Q: A glutamate sits among the hydrophobic side chains of a helix in our target, the HTH deoR-type domain-containing protein from Fusobacterium animalis. Both it and the nanobody binder are numbered sequentially here, without antibody numbering.

Target: MLKKQHFELLKLIENEKKLSKIAELLNLTERSVRYKIDEINEEIGSKKIEIKKREFFSSLNKDDMDKLFENIENTNYIYNQKEREELIILYTLMKKDKFLLKEVAEKLGTSKSTIRNDLKNLKKYY

Starting nanobody: QVQLQESGGGLVQAGGSLRLSCAASGSISSFNIMGWYRQAPGKQRELVAAIASLGYAVYANSVKGRFTISRDNAANTVYLQMNSLKPEDTAVYYCNVRLFYDGVPPEDYWGQGTQVTVSS

Here is the predicted structure of the unmutated complex.
Amino acid sequence: MLKKQHFELLKLIENEKKLSKIAELLNLTERSVRYKIDEINEEIGSKKIEIKKREFFSSLNKDDMDKLFENIENTNYIYNQKEREELIILYTLMKKDKFLLKEVAEKLGTSKSTIRNDLKNLKKYY
Amino acid sequence: QVQLQESGGGLVQAGGSLRLSCAASGSISSFNIMGWYRQAPGKQRELVAAIASLGYAVYANSVKGRFTISRDNAANTVYLQMNSLKPEDTAVYYCNVRLFYDGVPPEDYWGQGTQVTVSS
Repeated sequence: MLKKQHFELLKLIENEKKLSKIAELLNLTERSVRYKIDEINEEIGSKKIEIKKREFFSSLNKDDMDKLFENIENTNYIYNQKEREELIILYTLMKKDKFLLKEVAEKLGTSKSTIRNDLKNLKKYY
Repeated sequence: QVQLQESGGGLVQAGGSLRLSCAASGSISSFNIMGWYRQAPGKQRELVAAIASLGYAVYANSVKGRFTISRDNAANTVYLQMNSLKPEDTAVYYCNVRLFYDGVPPEDYWGQGTQVTVSS
């Protein structure tokens, strides 16, 4: 089961290749980072991420990433309010006119009332 | 105020790669969105990709899997790695920084634009 730190790791390896730096950024040991990579590869069903000479090598494609992130609601990942606020803003940049509370609540794994509260907090910027 | 310095555009053959950079200087709020927009002749400016301060990003469907947005929060710099370029990617690319402050409307800052030309 993948958790918040697995998804943070997936994002970080896009721009940082050194194991020691990734471990530092996540406040984890290098062993813990290796274990999380093993869990990600197991979820994909193949060895897509490798660490060689203490550097990351990834052969993840778009379909792999879409599969991993589509299952996030089944991973017990809980977004905090700042994360939800940033994601809501990003979604509004992609959506032209419509913002459906139910759709966003489902995508972020939370209730409609939580999303309403996030929107109320975002109103202070408007 | 905020000033944006874009770099990395140019002429490239189809299938090639370019990396755009945009450094923001001045007073930058901790809550901000950085992004890239593009405008081809005769078309409206469109979002290419945007990235928030926690590293979450969104992409236009036309560039997913080919372009990668990233940012360096310490340097207030956003990057766009553009791979597998197509002639349809030809446009002026604009850096955007949207700043959020408590109690006031968000502020948008735009770069001067950098030309990307993809030849067939």

How do they meet?

A: Every structure and binding effect described here is a computational prediction, not a measurement. The binder's CDR2 hydrogen-bonds to that glutamate, E86. CDR1 covers target I89 and L90, while CDR3 reaches target K124, Y125 and Y126.

Q: The first step is S53G+F100Y, in CDR2 and CDR3. What happens?

A: Predicted binding is improved, and both substitutions are kept. Position 53 now bonds to target E86 through its backbone instead of a serine hydroxyl. Y100 lies against target I89 and Y125, as phenylalanine did. Neither substitution can be credited alone.

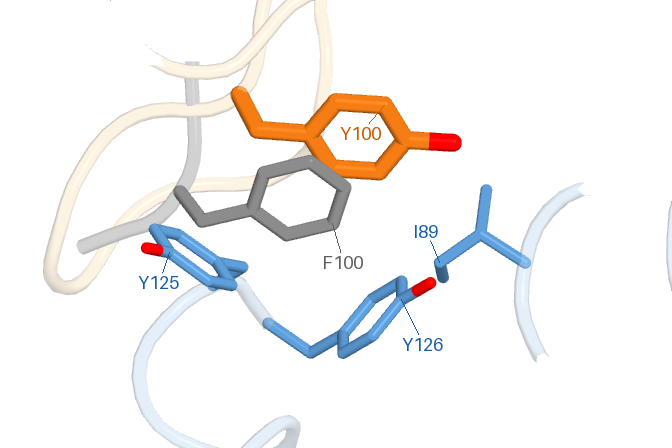
F100Y beside target I89, Y125 and Y126, with the old side chain gray, the new one orange and target residues blue. Throughout, dashed lines are the polar contacts of just the one model drawn; the description keeps to bonds found in a majority of the models.

Q: What about V58F+R98E, in the same loops?

A: Predicted affinity decreases sharply against the best design so far, and no reliable complex emerges. V58 nestled against target L90, Y91 and M94, where a ring may be too bulky. R98 only grazed target L93, but reversing its charge could also matter.

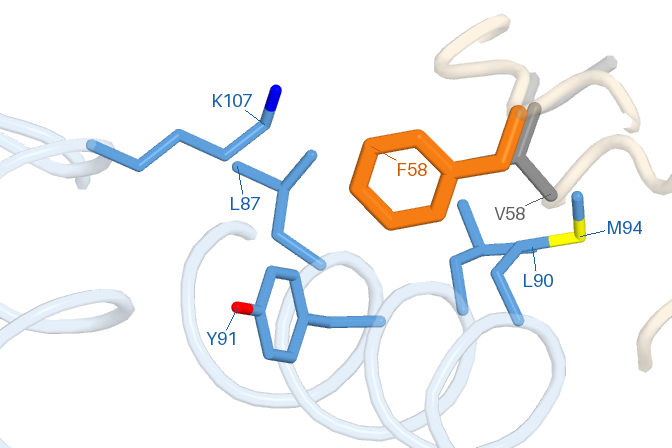
V58F near target L90, Y91 and M94.

Q: And I33V+Y59W, in CDR1 and CDR2?

A: Predicted binding is essentially unchanged, so neither is adopted. The shorter valine loosens isoleucine's packing on target I89 and L90, while position 59 only brushes target M94 with either ring.

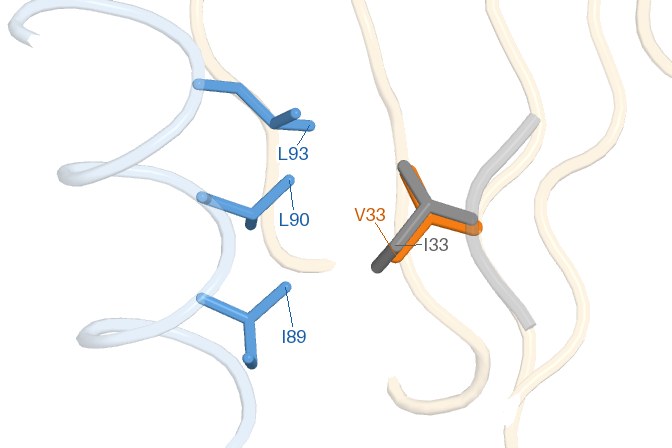
I33V near target I89, L90 and L93.

Q: How does A52I+G55P fare, both in CDR2?

A: It is far inferior by the score, with no dependable placement on the target. A52 sat against target E86 and L90, possibly leaving no room for isoleucine. Proline also restricts the loop at 55, beside that same glutamate.

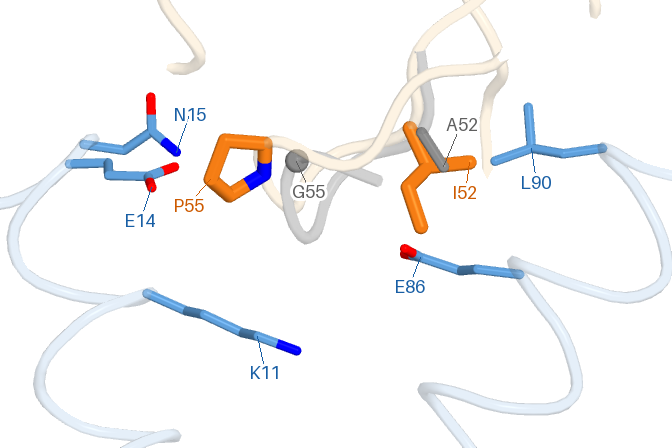
A52I+G55P with target K11, E14, N15, E86 and L90.

Q: What comes of L54I+Y101P, in CDR2 and CDR3?

A: The pair is predicted to destabilize the complex severely, leaving its arrangement uncertain. L54 rested on target K82, E83 and E86, while Y101 hardly met target K124 and Y125. Branching near the backbone at 54, or proline's rigidity at 101, could distort a loop.

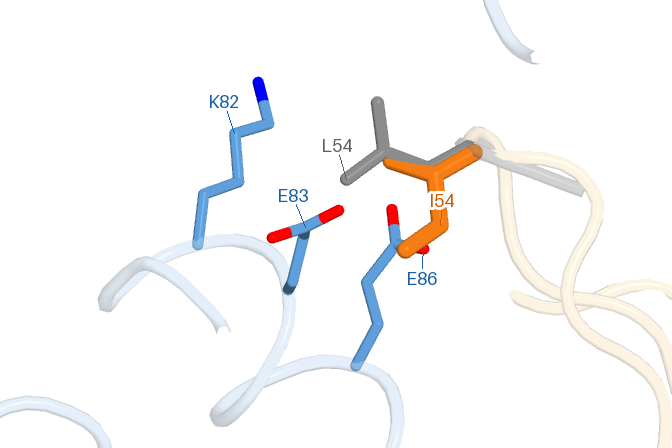
L54I near target K82, E83 and E86.

Q: And A52G alone, in CDR2?

A: Predicted affinity increases, making this the best design so far. Position 52 gives up most of its contact with target E86 and L90, but binder G55 and Y56 gain backbone hydrogen bonds to E86. Removing the methyl probably lets the loop close around the carboxylate, which readily accepts bonds from backbone NH groups.

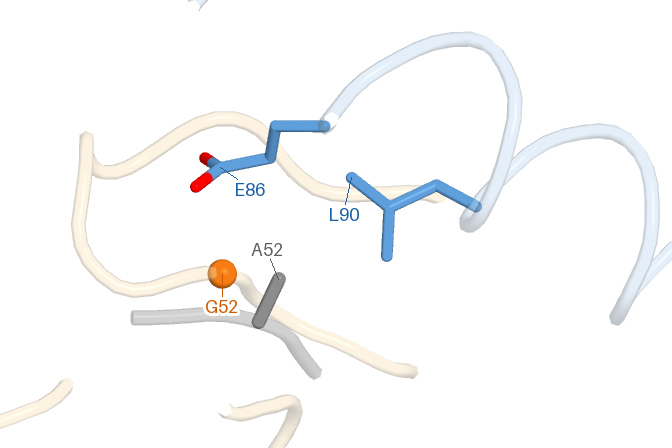
A52G beside target E86 and L90.

Q: What does G53T+Y101V do, in CDR2 and CDR3?

A: It is about level by the score, and is set aside. Threonine retains the backbone bond to target E86, which needs no particular side chain. Valine, like tyrosine, only skims target K124 and Y125.

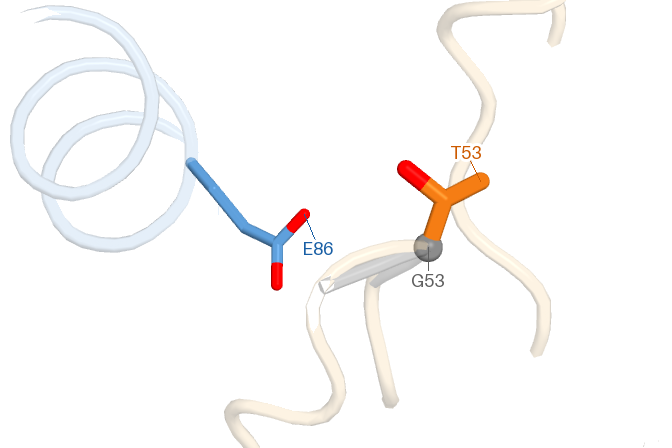
G53T beside target E86.

Q: What about F31M+I51V, in CDR1 and CDR2?

A: Predicted affinity holds steady, and neither is retained. Methionine covers target I89 and Y125 but loses phenylalanine's contact with L122, while binder Y100 picks up target Y126. Position 51 stays marginal to target L90.

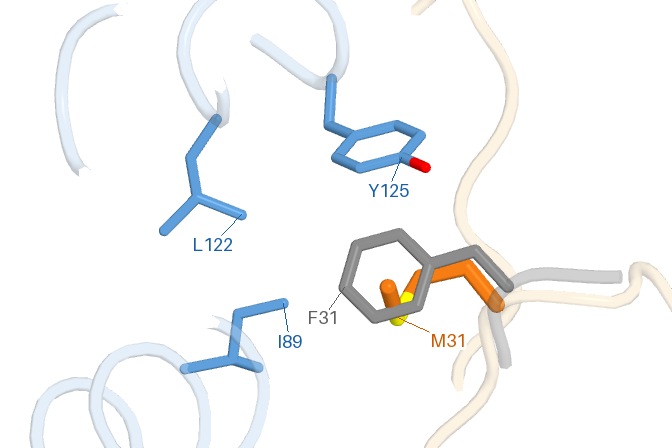
F31M with target I89, L122 and Y125.

Q: And F31L+Y100F, in CDR1 and CDR3?

A: Predicted binding is unchanged, so the design stays put. Leucine also keeps target I89 and Y125 while losing L122. F100 holds tyrosine's contacts and adds target Y126, suggesting the hydroxyl is dispensable.

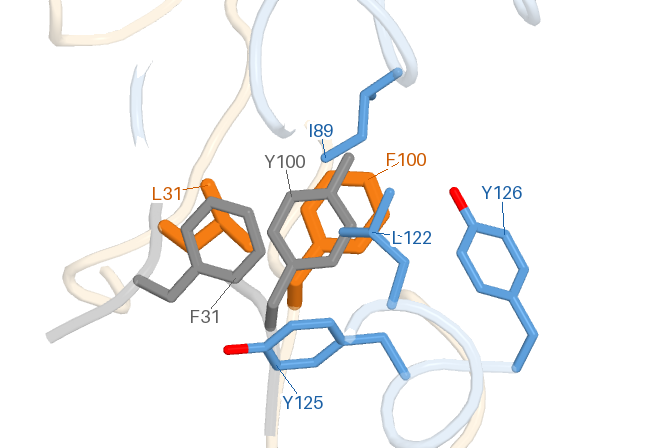
F31L+Y100F with target I89, L122, Y125 and Y126.

Q: How does Y101N fare, in CDR3?

A: Predicted affinity hardly moves, and tyrosine stays. Both side chains make only glancing contact with target K124 and Y125, so the ring seems to contribute little.

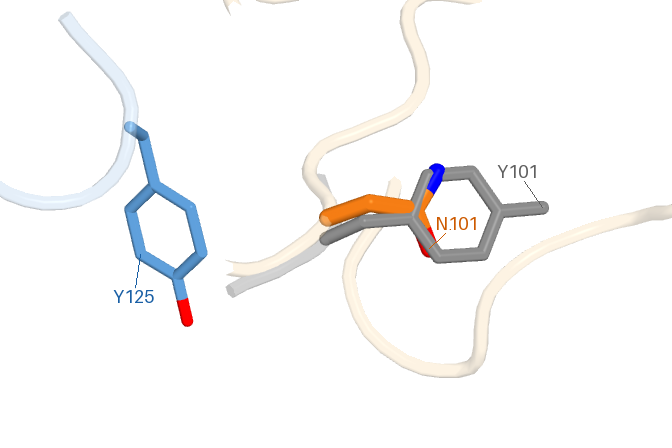
Y101N near target Y125.

Q: What follows from G52V+V104I, in CDR2 and CDR3?

A: This is predicted to weaken binding greatly, and no trustworthy binding geometry remains. V104 was peripheral to target K124, Y125 and Y126. The likelier cause is V52 crowding target E86 and L90, consistent with the preference for glycine over alanine, though neither substitution is isolated.

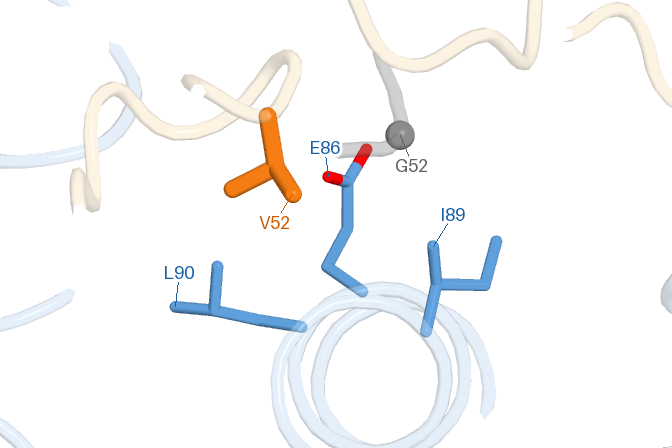
G52V with target E86, I89 and L90.

Q: And D102E+V104S, both in CDR3?

A: The pair is predicted to strengthen binding, and both are carried forward. D102 scarcely reached target K124 and Y125. Glutamate, one methylene longer, lies against both and forms a salt bridge with K124. Binder Y100 gains target Y126, while position 104 stays peripheral. The extra reach plausibly helps, though serine may contribute.

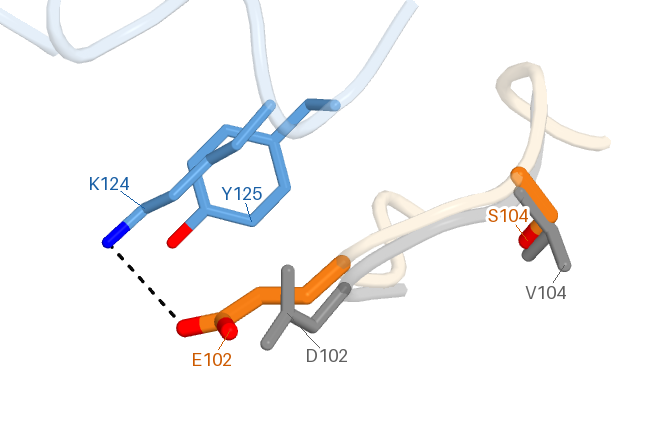
D102E+V104S near target K124 and Y125.

Q: What about Y56L+Y100S, in CDR2 and CDR3?

A: Predicted binding is greatly reduced. Leucine keeps the backbone bond to target E86 but loses tyrosine's packing on Y79 and hydrogen bond to E83. Serine cannot cover target I89, Y125 and Y126 as the ring did, and binder E102 loses its salt bridge. Either missing ring could be costly.

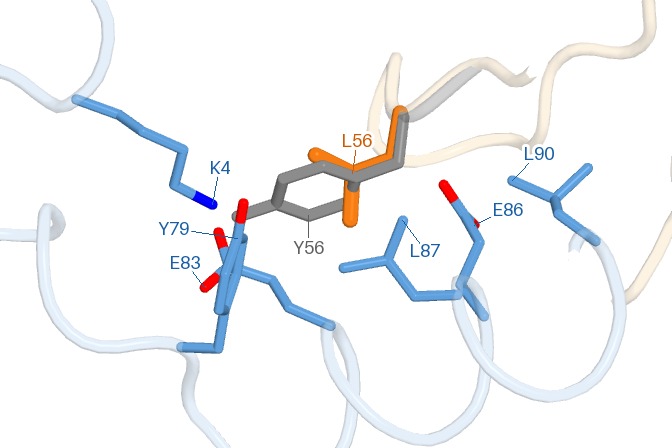
Y56L with target Y79, E83, E86 and L87.

Q: And L54G alone, in CDR2?

A: Predicted affinity decreases, so leucine remains. The backbone bond to target E86 survives, but packing on K82, E83 and E86 disappears, as does binder Y56's packing on E86. Leucine apparently helps by covering the carbon stems of these charged residues.

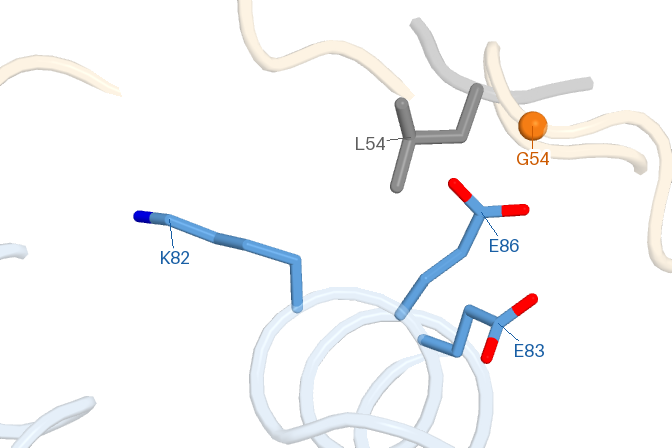
L54G beside target K82, E83 and E86.

Q: How does G53A+A57L fare, within CDR2?

A: Predicted binding is much the same, and neither is taken up. Alanine preserves the backbone bond to target E86, and the larger leucine still only grazes target L90.

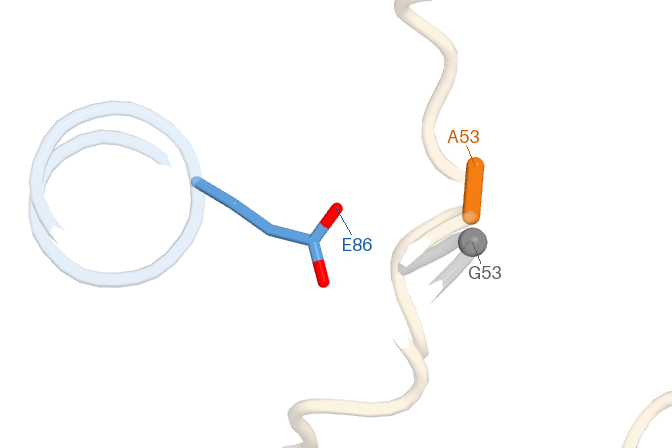
G53A beside target E86.

Q: What does Y59T do, in CDR2?

A: Predicted affinity is unaffected, and tyrosine stays. Threonine, like tyrosine and tryptophan, makes scant contact with target M94, so size seems unimportant here.

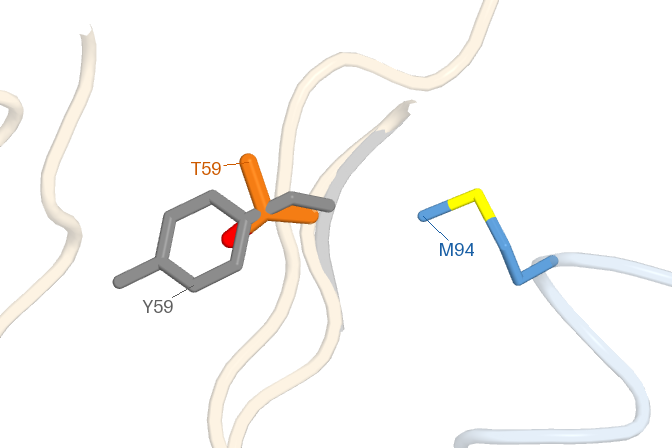
Y59T near target M94.

Q: And G55P+V58T, both in CDR2?

A: This is inferior by the score. Proline, lacking an NH, loses the backbone bond to target E86 and meets target M65 and F69 instead. Binder Y56 loses its backbone bond too, and L54 leaves target K82. The more polar T58 keeps target L90 and M94 but loses Y91. Both substitutions may contribute.

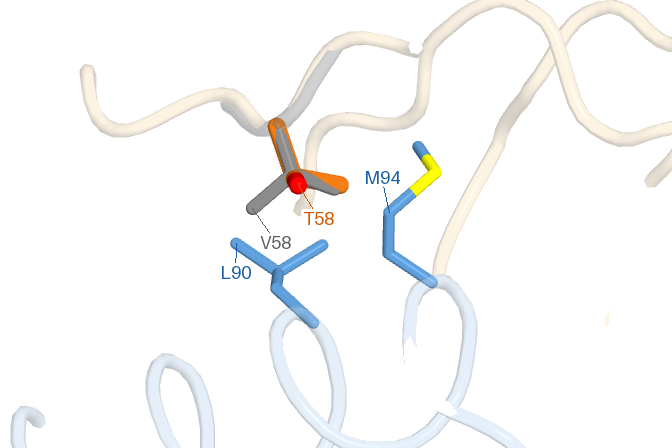
V58T near target L90 and M94.

Q: What about G53T+R98L, in CDR2 and CDR3?

A: Predicted binding is much reduced, despite threonine adding a side-chain bond to target E86. The binder shifts, position 98 brushes target I89 instead of L93, and binder Y100 loses target Y126. G53T was tolerated earlier, so suspicion falls on R98L, although arginine's slight contact does not explain the loss.

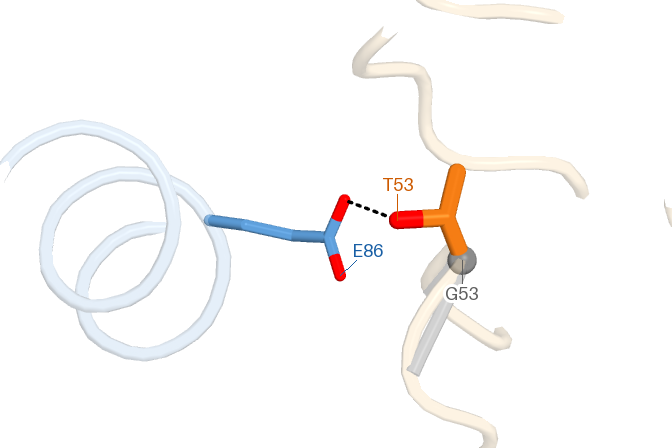
G53T with target E86.

Q: Which design comes out best overall?

A: The one carrying A52G+S53G+F100Y+D102E+V104S. It is far superior to the start by the score, with moderate confidence in its modelled interface.

Final nanobody: QVQLQESGGGLVQAGGSLRLSCAASGSISSFNIMGWYRQAPGKQRELVAAIGGLGYAVYANSVKGRFTISRDNAANTVYLQMNSLKPEDTAVYYCNVRLYYEGSPPEDYWGQGTQVTVSS

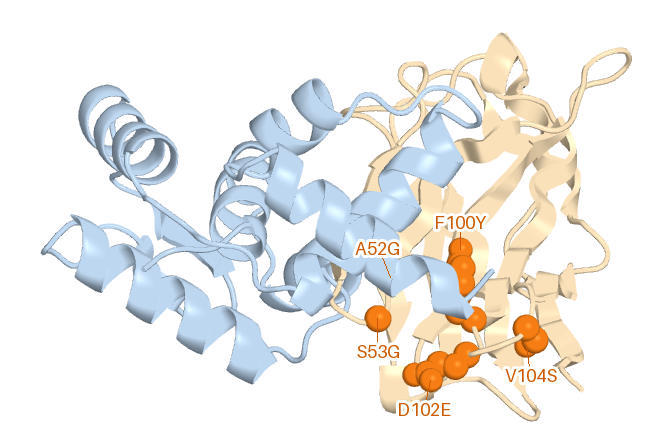
The final complex, target pale blue and binder pale orange, with side chains that differ from the start as orange spheres.

Q: So what does this target want from a binder?

A: The predictions favor a CDR2 backbone, from 53 to 56, wrapped around target E86, with glycine at 52 making room. They favor leucine at 54 over target K82 and E83, tyrosine at 56 reaching target Y79 and E83, and a compact hydrophobe at 58 against target L90, Y91 and M94.

Elsewhere they favor hydrophobic side chains at binder 31 and 33, an aromatic ring at 100 against target I89, Y125 and Y126, and glutamate at 102 pairing with target K124. Binder positions 53, 59 and 101 tolerate several side chains.

They disfavor removing L54's side chain. On the weaker evidence of paired substitutions, they also disfavor bulk at 52 or 58, proline at 55 or 101, losing the rings at 56 and 100, and replacing R98.